User: The target is an SCP2 domain-containing protein from Paracoccaceae: MSAILEHAVARLSQKIAKFDGVIKFSIIDEGEILLDQKGVRIEGGPSQATLTASADVFEKILLSELNAMTAYMSGKLQINGDMSVVMRLARALSA

The starting antibody Fv, with its heavy (HC) and light (LC) chains each numbered sequentially, is: VH: QVQLQQPGAELVKPGASVKLSCKASGYTFTDNWMHWVKQRPGRGLEWIGRIFPKNDETAYNEKFKSKATLQVDKPSSTAYMQLSSLTSEDSAVYYCARVTDDDYYGLAYWGQGTTLTVSS VL: QAVVTQESALTTSPGETVTLTCRSSTGAVAEGQLPNWVQEKPDHLFTGLIGGSTNRLPGVPARFSGSLIGDKAALTITGGQTEDEAIYFCALASITDQVFGGGTKLTVL

Predicted starting complex, target first:
């Protein structure tokens, strides 16, 4: 169990408690975090969309030091799956 | 040092297909978007599309979706663009371009272009 | 499809400051449209200058700077040099598209 994953869950939980959809965050070399209506937790499995990046990139995005769109276009963030769900997440995180 | 090597010229007949190459060196090929751009005199630059070599993800300019197909060969660090059903409108200089390494978006590195001539 | 508009030509002199602009047909240019600038020198020599509206790309001289001014993206050359004579393209990008302006021919006399 990665301390990086536990920190990431805690930080993401401060930004969003629940989500009407299933998003997986794949942190390179660390593991996976799932966000759904049950909340944020260290868990793998199926998702509607998967966001893949390094821990550093995810941290910069959560701290608003790096825009998620910029991260995607520069190749630092990979997005796989239902883009409409990802766009709903982006709106929920900016509110 | 990032380098993108393209053949200088290609001559093809109308109706044929061609596969233009872009050989990359000086960086980890799989970790960066490769873009393709068309230049015709008086028409400026047109973005064709991009490909992410790690997973073959592509995005295309709508205008080019039926004309261009982007591919990569990871072992040779080479990107390819196939152009189909060639007409005189496809005569142009075609560039590959790579996004910068930094946390922002820009087409930092460009090949010198391949001049494609479509002629009877 | 957005139309990106640039000045067709500008003239400057060595040592002077010149600003090139980039306008979108769909409204004000914002950071989210990822304004970026490239330089074309003779014989199809392209080099990236500015990314993310303001960031100087690797190896680009400090005299080049990018900004958002009013409703436009801008490229400023502070203390222009004779080798800066070139065509400068602005581009705006999104997940699904990238649109180049028509390019500005900068003449340095």
């Amino acid at each position: 169990m990665s301390a990086i994953l536990e920190h990431a869950v805690a930080r993401l939980s401060q930004k969003i408690a629940k989500f009407d959809g299933v998003i997986k965050f794949s942190i390179i070399d660390e593991g996976e975090i799932l966000l759904d209506q049950k909340g944020v937790r260290i868990e793998g499995g199926p998702s509607q969309a998967t966001l893949t990046a390094s821990a550093d990139v995810f941290e910069k995005i959560l701290l608003s030091e790096l825009n998620a769109m910029t991260a995607y276009m520069s190749g630092k963030l990979q997005i796989n799956g239902d883009m409409s769900v990802v766009m709903r997440l982006a709106r929920a995180l900016s509110a | 040092q990032v380098q993108l090597q393209q053949p200088g010229a290609e001559l093809v007949k109308p109706g044929a297909s061609v596969k233009l190459s872009c050989k990359a060196s000086g960086y980890t090929f799989t970790d960066n978007w490769m873009h393709w751009v068309k230049q015709r005199p008086g028409r400026g630059l047109e973005w064709i599309g991009r490909i992410f070599p790690k997973n073959d993800e592509t995005a295309y300019n709508e205008k080019f979706k039926s004309k261009a197909t982007l591919q990569v060969d990871k072992p040779s660090s080479t990107a390819y663009m196939q152009l189909s059903s060639l007409t005189s409108e496809d005569s142009a200089v075609y560039y590959c371009a790579r996004v910068t390494d930094d946390d922002y978006y820009g087409l930092a590195y460009w090949g010198q272009g391949t001049t494609l001539t479509v002629s009877s | 499809q957005a139309v990106v508009t640039q000045e067709s030509a500008l003239t400057t002199s060595p040592g002077e400051t010149v600003t090139l602009t980039c306008r979108s047909s769909t409204g004000a240019v914002a950071e989210g449209q990822l304004p970026n600038w490239v330089q074309e020198k003779p014989d199809h020599l392209f080099t990236g200058l500015i990314g993310g509206s303001t960031n100087r790309l690797p190896g680009v001289p400090a005299r080049f700077s990018g900004s958002l001014i009013g409703d436009k993206a801008a490229l400023t050359i502070t203390g222009g040099q004779t080798e800066d004579e070139a065509i400068y393209f602005c581009a705006l990008a999104s997940i699904t598209d990238q649109v180049f302006g028509g390019g500005t021919k900068l003449t340095v006399l």

Advisor: All structures and outcomes here are computed predictions, unverified by measurement.

User: The first mutant has HC Val99→Ile, HC Tyr104→His and LC Ser94→Asp. The old residues only graze the target around Thr70, Met73 and Ser74. Does it retain, exceed or fall short of the starting design's predicted binding?

Advisor: It falls short, so the start remains the current lead. HC Ile99 settles against target Ser74 and LC Leu34 reaches target Thr70, while HC His104 and LC Asp94 stay peripheral. These contacts do not explain the decline.

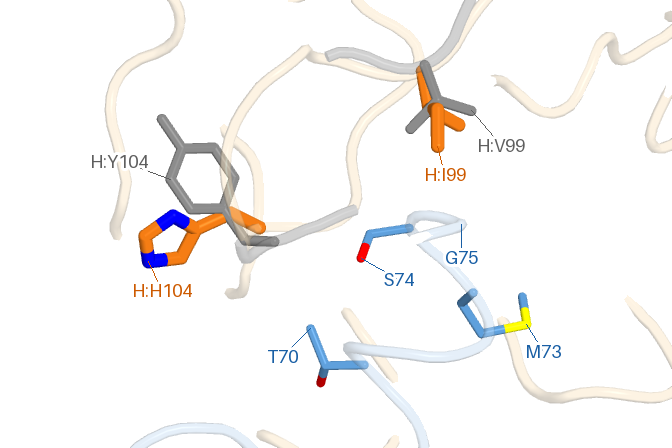
HC Val99→Ile and Tyr104→His, with old side chains gray, new ones orange, and target Thr70, Met73, Ser74 and Gly75 blue. Throughout, dashed lines are the polar contacts of just the one model drawn; some don't hold up in repeat predictions, and the text doesn't count them.

User: Consider HC Val99→Asp, HC Asp102→Val and LC Ser94→Ala, at positions that brush the target around Met73, Ser74 and Lys76. Is the predicted effect on affinity enhancing, neutral or detrimental?

Advisor: Strongly detrimental. No reliable bound arrangement emerges, so there are no new contacts to interpret. Burying a charge at HC 99 is one possible cost.

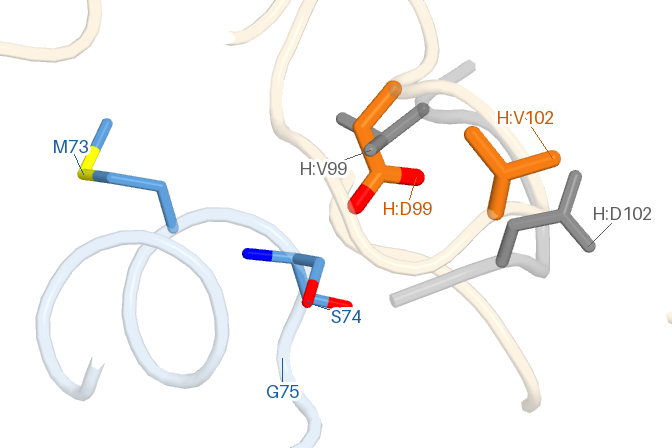
HC Val99→Asp and Asp102→Val near target Met73, Ser74 and Gly75.

User: Take HC Trp33→Thr and HC Asp103→Gly. The tryptophan lies against target Tyr72 and hydrogen-bonds to its backbone; the aspartate forms a salt bridge with target Lys60 and touches Leu66. Is the expected effect on affinity positive, negative or null?

Advisor: Strongly negative, and the antibody cannot be placed with confidence. Losing both a broad ring and a charge probably removes anchors, though their shares cannot be separated.

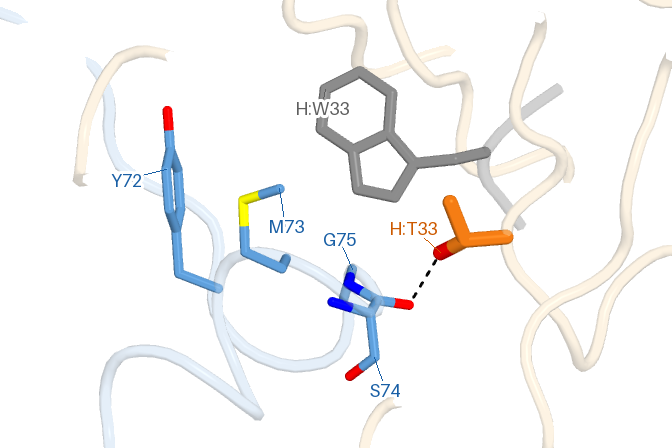
HC Trp33→Thr near target Tyr72, Met73, Ser74 and Gly75.

User: HC Arg50→Lys comes with LC Ile95→Leu. The arginine rests on target Met73, the isoleucine on target Met69 and Tyr72. How does predicted binding compare with the current lead's?

Advisor: It falls far short. HC Lys50 only skims target Tyr72 and Met73, and LC Leu95 trades target Met69 for Met83. Looser packing around target Met69 and Met73 may be responsible, even though both changes are chemically conservative.

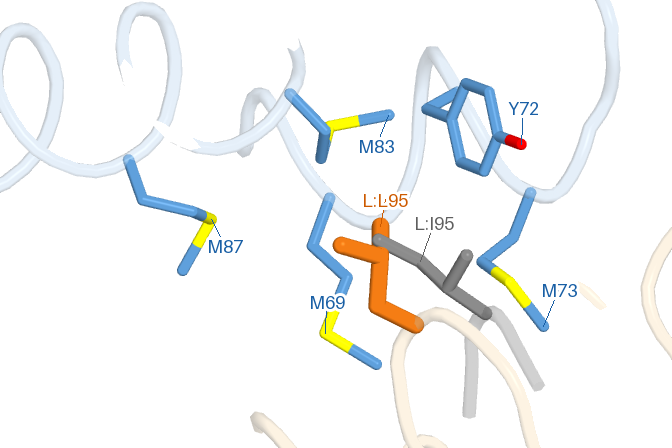
LC Ile95→Leu among target Met69, Tyr72, Met73, Met83 and Met87.

User: How would you classify the predicted effect of HC Asn32→Tyr with LC Ile95→Trp? The asparagine has no stable target contact, while the isoleucine touches target Met69 and Tyr72.

Advisor: Enhancing, and both changes enter the current lead. LC Trp95 keeps those neighbours and adds target Ala68, Ile79, Met83, Met87 and Ala90. Elsewhere, HC Trp33 reaches target Met73, HC Phe52 meets target Gly75, and HC Asp103 pairs with target Lys76. HC Tyr32 makes no lasting contact, so the large indole filling a hydrophobic pocket is the likelier cause, although it is not tested alone.

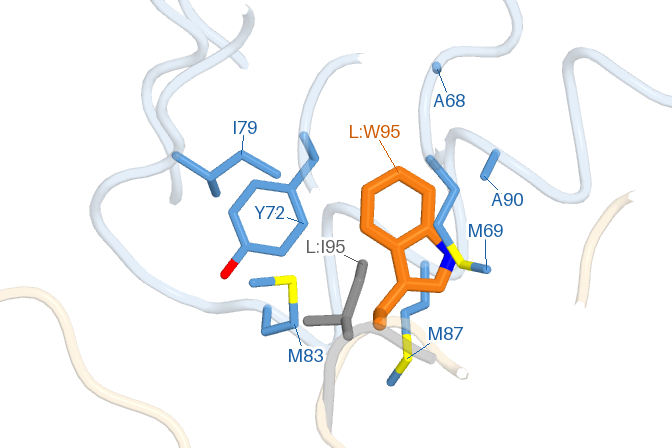
LC Ile95→Trp, with the old binder overlaid on the new pose, among target Ala68, Met69, Tyr72, Ile79, Met83, Met87 and Ala90.

User: Now take HC Asp31→Ile, Trp33→Met and Tyr105→Thr. The aspartate grazes target Gly75, both rings contact target Met73, and the tryptophan also holds target Tyr72. Is the modelled effect positive, negative or null?

Advisor: Strongly negative, with no dependable pose. Smaller side chains probably cannot replace the two rings, and methionine cannot donate the indole's hydrogen bond.

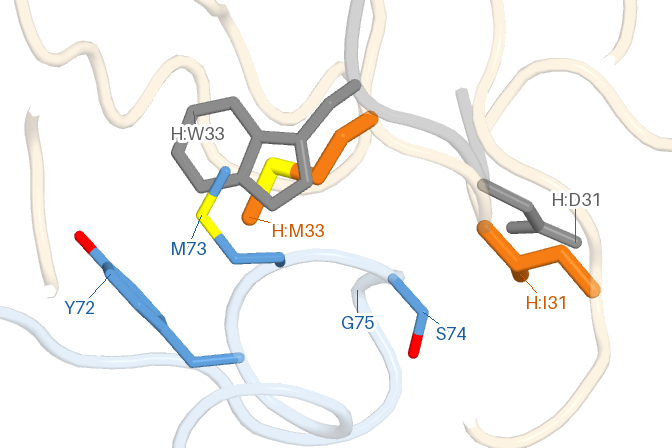
HC Trp33→Met and Asp31→Ile near target Tyr72, Met73, Ser74 and Gly75.

User: What about HC Asp102→Ala and Asp103→Gln? The first aspartate hydrogen-bonds through its backbone to target Lys76; the second forms salt bridges with target Lys60 and Lys76. Does predicted binding match, exceed or fall short of the current lead's?

Advisor: It falls short. Both new residues make only glancing contact, and HC Asp101 also loses its backbone bond to target Lys76. Neutral glutamine cannot form salt bridges, which suggests these lysines favor an acidic partner.

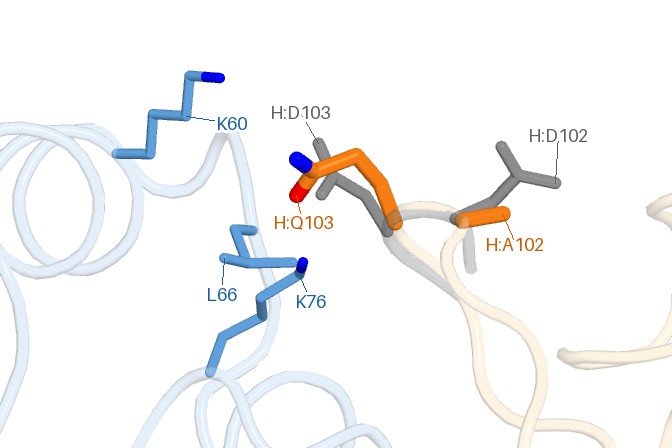
HC Asp103→Gln and Asp102→Ala near target Lys60, Leu66 and Lys76.

User: Classify the expected effect of LC Ser94→Ala with LC Trp95→Tyr. The serine brushes target Met69 and Met73, and the tryptophan fills the hydrophobic pocket.

Advisor: Strongly detrimental. LC Tyr95 keeps only target Met83 and Met87, and LC Ala94 has no consistent contact. LC Thr96 gains target Tyr72, but the smaller ring apparently leaves too much of the pocket empty.

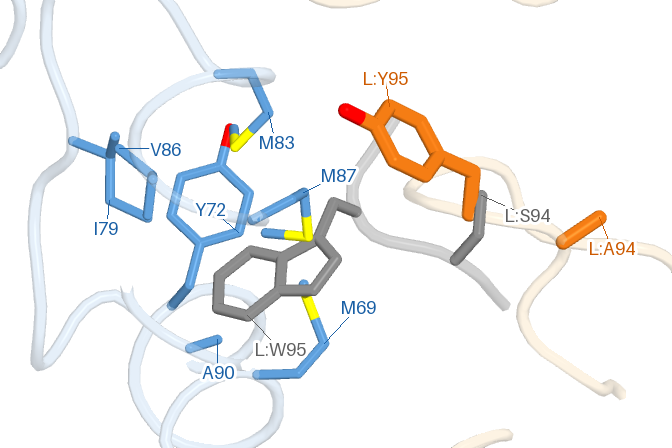
LC Trp95→Tyr and Ser94→Ala among target Met69, Tyr72, Ile79, Met83, Val86, Met87 and Ala90.

User: HC Glu57→Val accompanies LC Leu34→Ile. The glutamate touches and hydrogen-bonds to target Tyr72; the leucine covers target Met69, Thr70 and Met73. Is the predicted effect positive, negative or null?

Advisor: Roughly null, and neither change is kept. LC Ile34 covers the same residues, while HC Val57 gives up the hydrogen bond and merely skims target Ile79 and Asn80. A few other HC contacts also lapse. The glutamate's bond seems dispensable, unless the LC change offsets its loss.

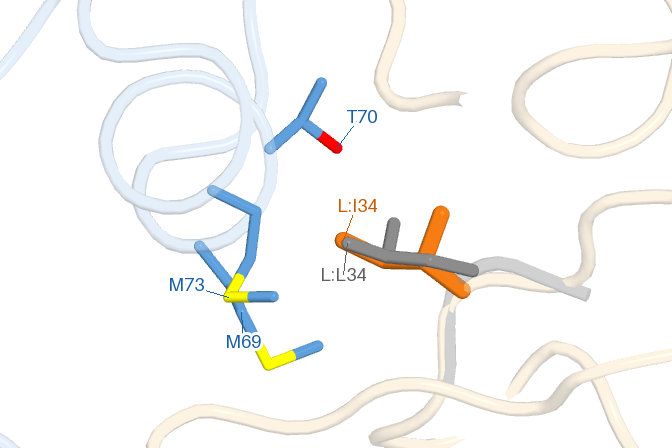
LC Leu34→Ile beside target Met69, Thr70 and Met73.

User: With HC Glu57→Asn and Asp102→Gly, the old residues hydrogen-bond to target Tyr72 and Lys76, respectively. Is this mutant expected to retain, exceed or fall short of the current lead's binding?

Advisor: It exceeds it in the prediction, and both changes carry forward. HC Asn57 hydrogen-bonds to target Asn80 and the Ile79 backbone. HC Arg50 now bonds to target Tyr72, and HC Asn55 to target Gln78. HC Gly102 keeps its backbone bond to target Lys76, though HC Asp101 loses its own. An amide, able to both donate and accept hydrogen bonds, plausibly suits this target strand, but the glycine may contribute too.

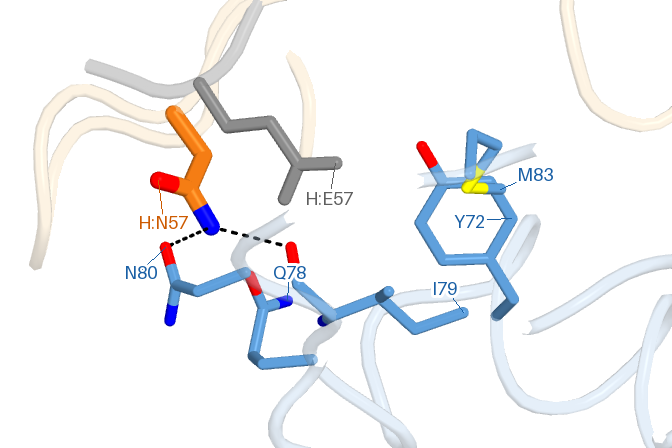
HC Glu57→Asn near target Tyr72, Gln78, Ile79, Asn80 and Met83.

User: Consider LC Leu34→Phe and Ser94→Asn. The leucine sits on target Met69, Thr70 and Met73, and the serine grazes both methionines. Is the computed effect enhancing, neutral or detrimental?

Advisor: Strongly detrimental. Both positions keep their neighbours, and LC Trp95 loses only target Ala68. Crowding by phenylalanine is possible, but the contacts hardly explain so large a drop.

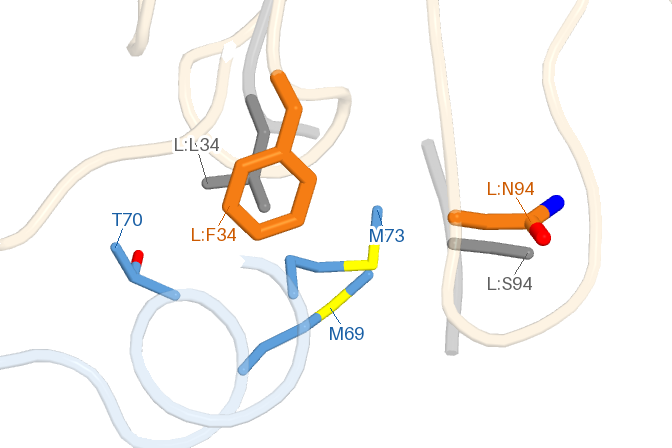
LC Leu34→Phe and Ser94→Asn beside target Met69, Thr70 and Met73.

User: Take HC Arg50→Lys, HC Val99→Ile and LC Gln33→Asn. The arginine bonds to target Tyr72 and rests against it and Met73. The valine brushes target Met73 and Ser74, and the glutamine target Met69. Is the predicted effect positive, negative or null?

Advisor: Positive, and all three join the current lead. HC Lys50 maintains the bond and packing with target Tyr72, HC Ile99 presses against target Ser74, and LC Asn33 stays marginal. The closer fit at HC 99 may help. Both HC changes also appear in earlier losing mutants, so accompanying changes and background seem to matter.

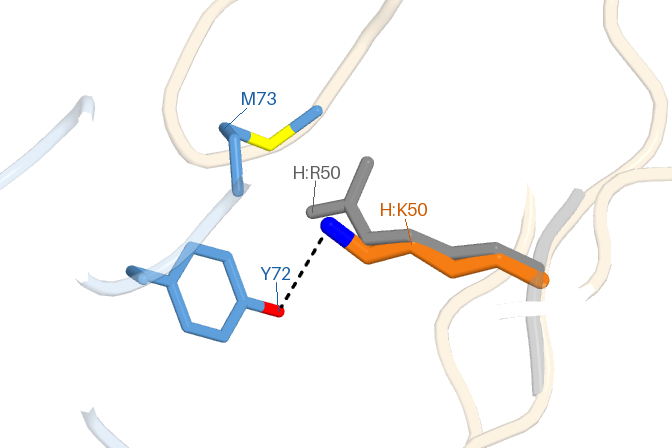
HC Arg50→Lys beside target Tyr72 and Met73.

User: HC Lys50→Tyr is paired with LC Ser94→Phe. The lysine bonds to target Tyr72, while the serine skims target Met69 and Met73. How does modelled binding compare with the current lead's?

Advisor: It falls far short. HC Tyr50 lies against target Tyr72 and Met73 without the hydrogen bond, and LC Phe94 finds no stable partner. HC Asn57 also loses a bond to target Gln78. The added bulk may disturb the polar network.

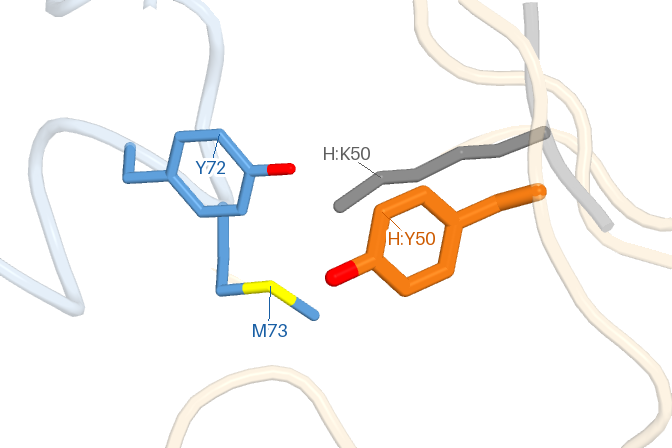
HC Lys50→Tyr beside target Tyr72 and Met73.

User: Classify the predicted effect of HC Trp33→Tyr, Gly102→Tyr and Tyr105→Leu. The old residues engage target Tyr72, Lys76 and Met73, respectively.

Advisor: Strongly detrimental. HC Tyr33 shifts to target Met73 and Gly75, HC Tyr102 leans on target Lys76, and HC Leu105 covers target Thr70, Met73 and Ser74. The hydrogen bonds from HC 33 and 102 disappear, as does the salt bridge from HC Asp103 to target Lys60. New packing apparently cannot repay those polar losses.

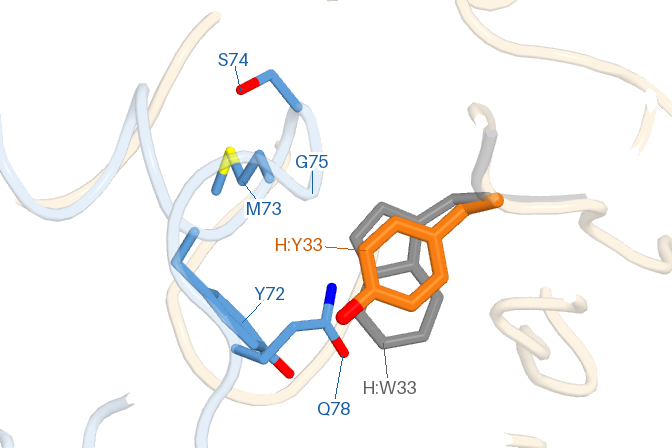
HC Trp33→Tyr near target Tyr72, Met73, Ser74, Gly75 and Gln78.

User: For HC Tyr105→Asn and LC Thr96→Ser, the old residues touch target Met73 and Met83, respectively. Is the expected effect positive, negative or null?

Advisor: Negative. HC Asn105 still meets target Met73, but LC Ser96 loses its hold and HC Asp103 no longer pairs with target Lys60. Despite some added contacts elsewhere, the smaller side chains probably offer the methionines too little nonpolar surface.

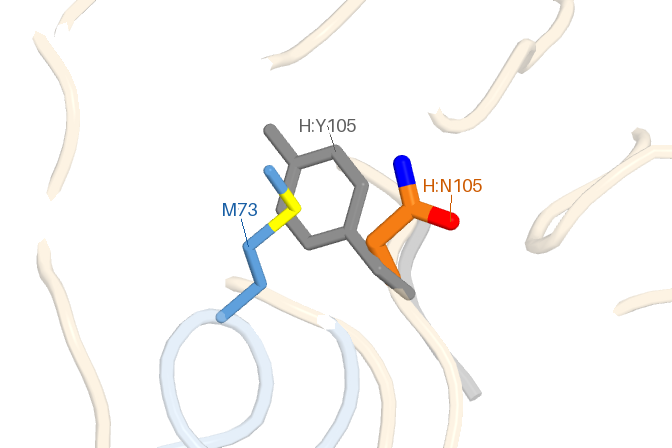
HC Tyr105→Asn beside target Met73.

User: Consider HC Phe52→Ser with LC Ser94→Trp. The phenylalanine rests on target Gln78, and the serine grazes target Met69 and Met73. Does this retain, exceed or fall short of the current lead's predicted binding?

Advisor: It falls far short. HC Ser52 makes no lasting contact, and LC Trp94 only brushes target Met69. HC Trp33 loses its grip on target Tyr72, whose backbone bonds to HC Lys50 instead. Either change could cause this rearrangement.

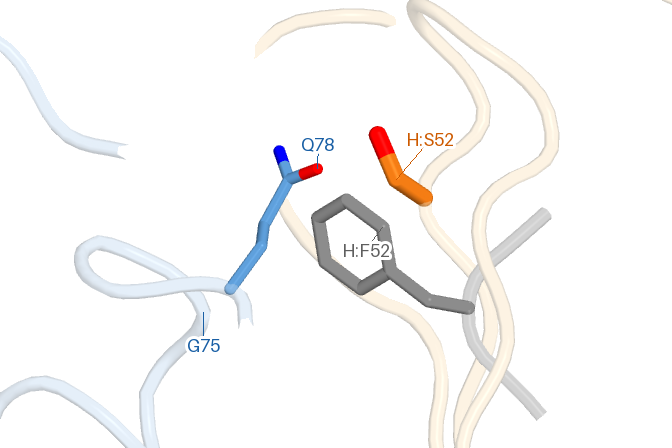
HC Phe52→Ser near target Gly75 and Gln78.

User: Which design is best overall, and what does this target want from a binder?

Advisor: The best carries HC Asn32→Tyr, Arg50→Lys, Glu57→Asn, Val99→Ile and Asp102→Gly, plus LC Gln33→Asn and Ile95→Trp. It has a confidently modelled interface and is predicted to bind far better than the start: VH: QVQLQQPGAELVKPGASVKLSCKASGYTFTDYWMHWVKQRPGRGLEWIGKIFPKNDNTAYNEKFKSKATLQVDKPSSTAYMQLSSLTSEDSAVYYCARITDGDYYGLAYWGQGTTLTVSS VL: QAVVTQESALTTSPGETVTLTCRSSTGAVAEGNLPNWVQEKPDHLFTGLIGGSTNRLPGVPARFSGSLIGDKAALTITGGQTEDEAIYFCALASWTDQVFGGGTKLTVL

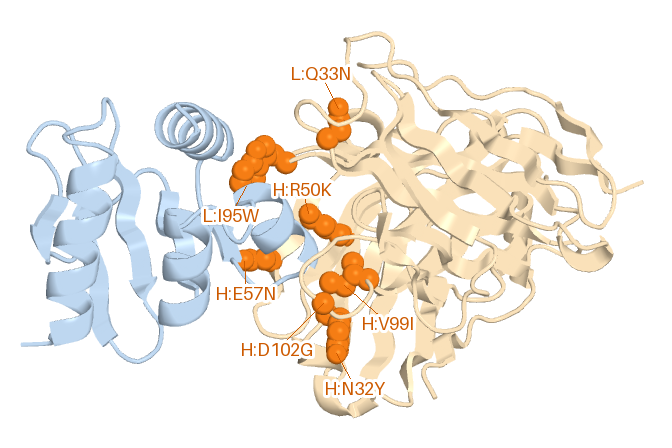
The final complex, with the target pale blue, the binder pale orange and side chains that differ from the start as orange spheres.

The predictions favor tryptophan at LC 95, filling the pocket lined by target Met69, Tyr72, Ile79, Met83 and Met87, with LC Thr96 alongside. They favor HC Trp33 and HC Lys50 hydrogen-bonding to target Tyr72, with HC Tyr105 and a branched aliphatic residue at LC 34 covering target Met73. The target strand from Gln78 to Asn80 suits amides at HC 55 and 57 beside the ring of HC Phe52, while target Lys60 and Lys76 suit an aspartate at HC 103.

They disfavor shrinking the aromatic anchors, neutralizing HC 103, charging HC 99, or putting rings at HC 50 or LC 34. Every mutant that replaces LC Ser94 also fares worse. Because all changes come in combinations, each of these preferences remains an inference.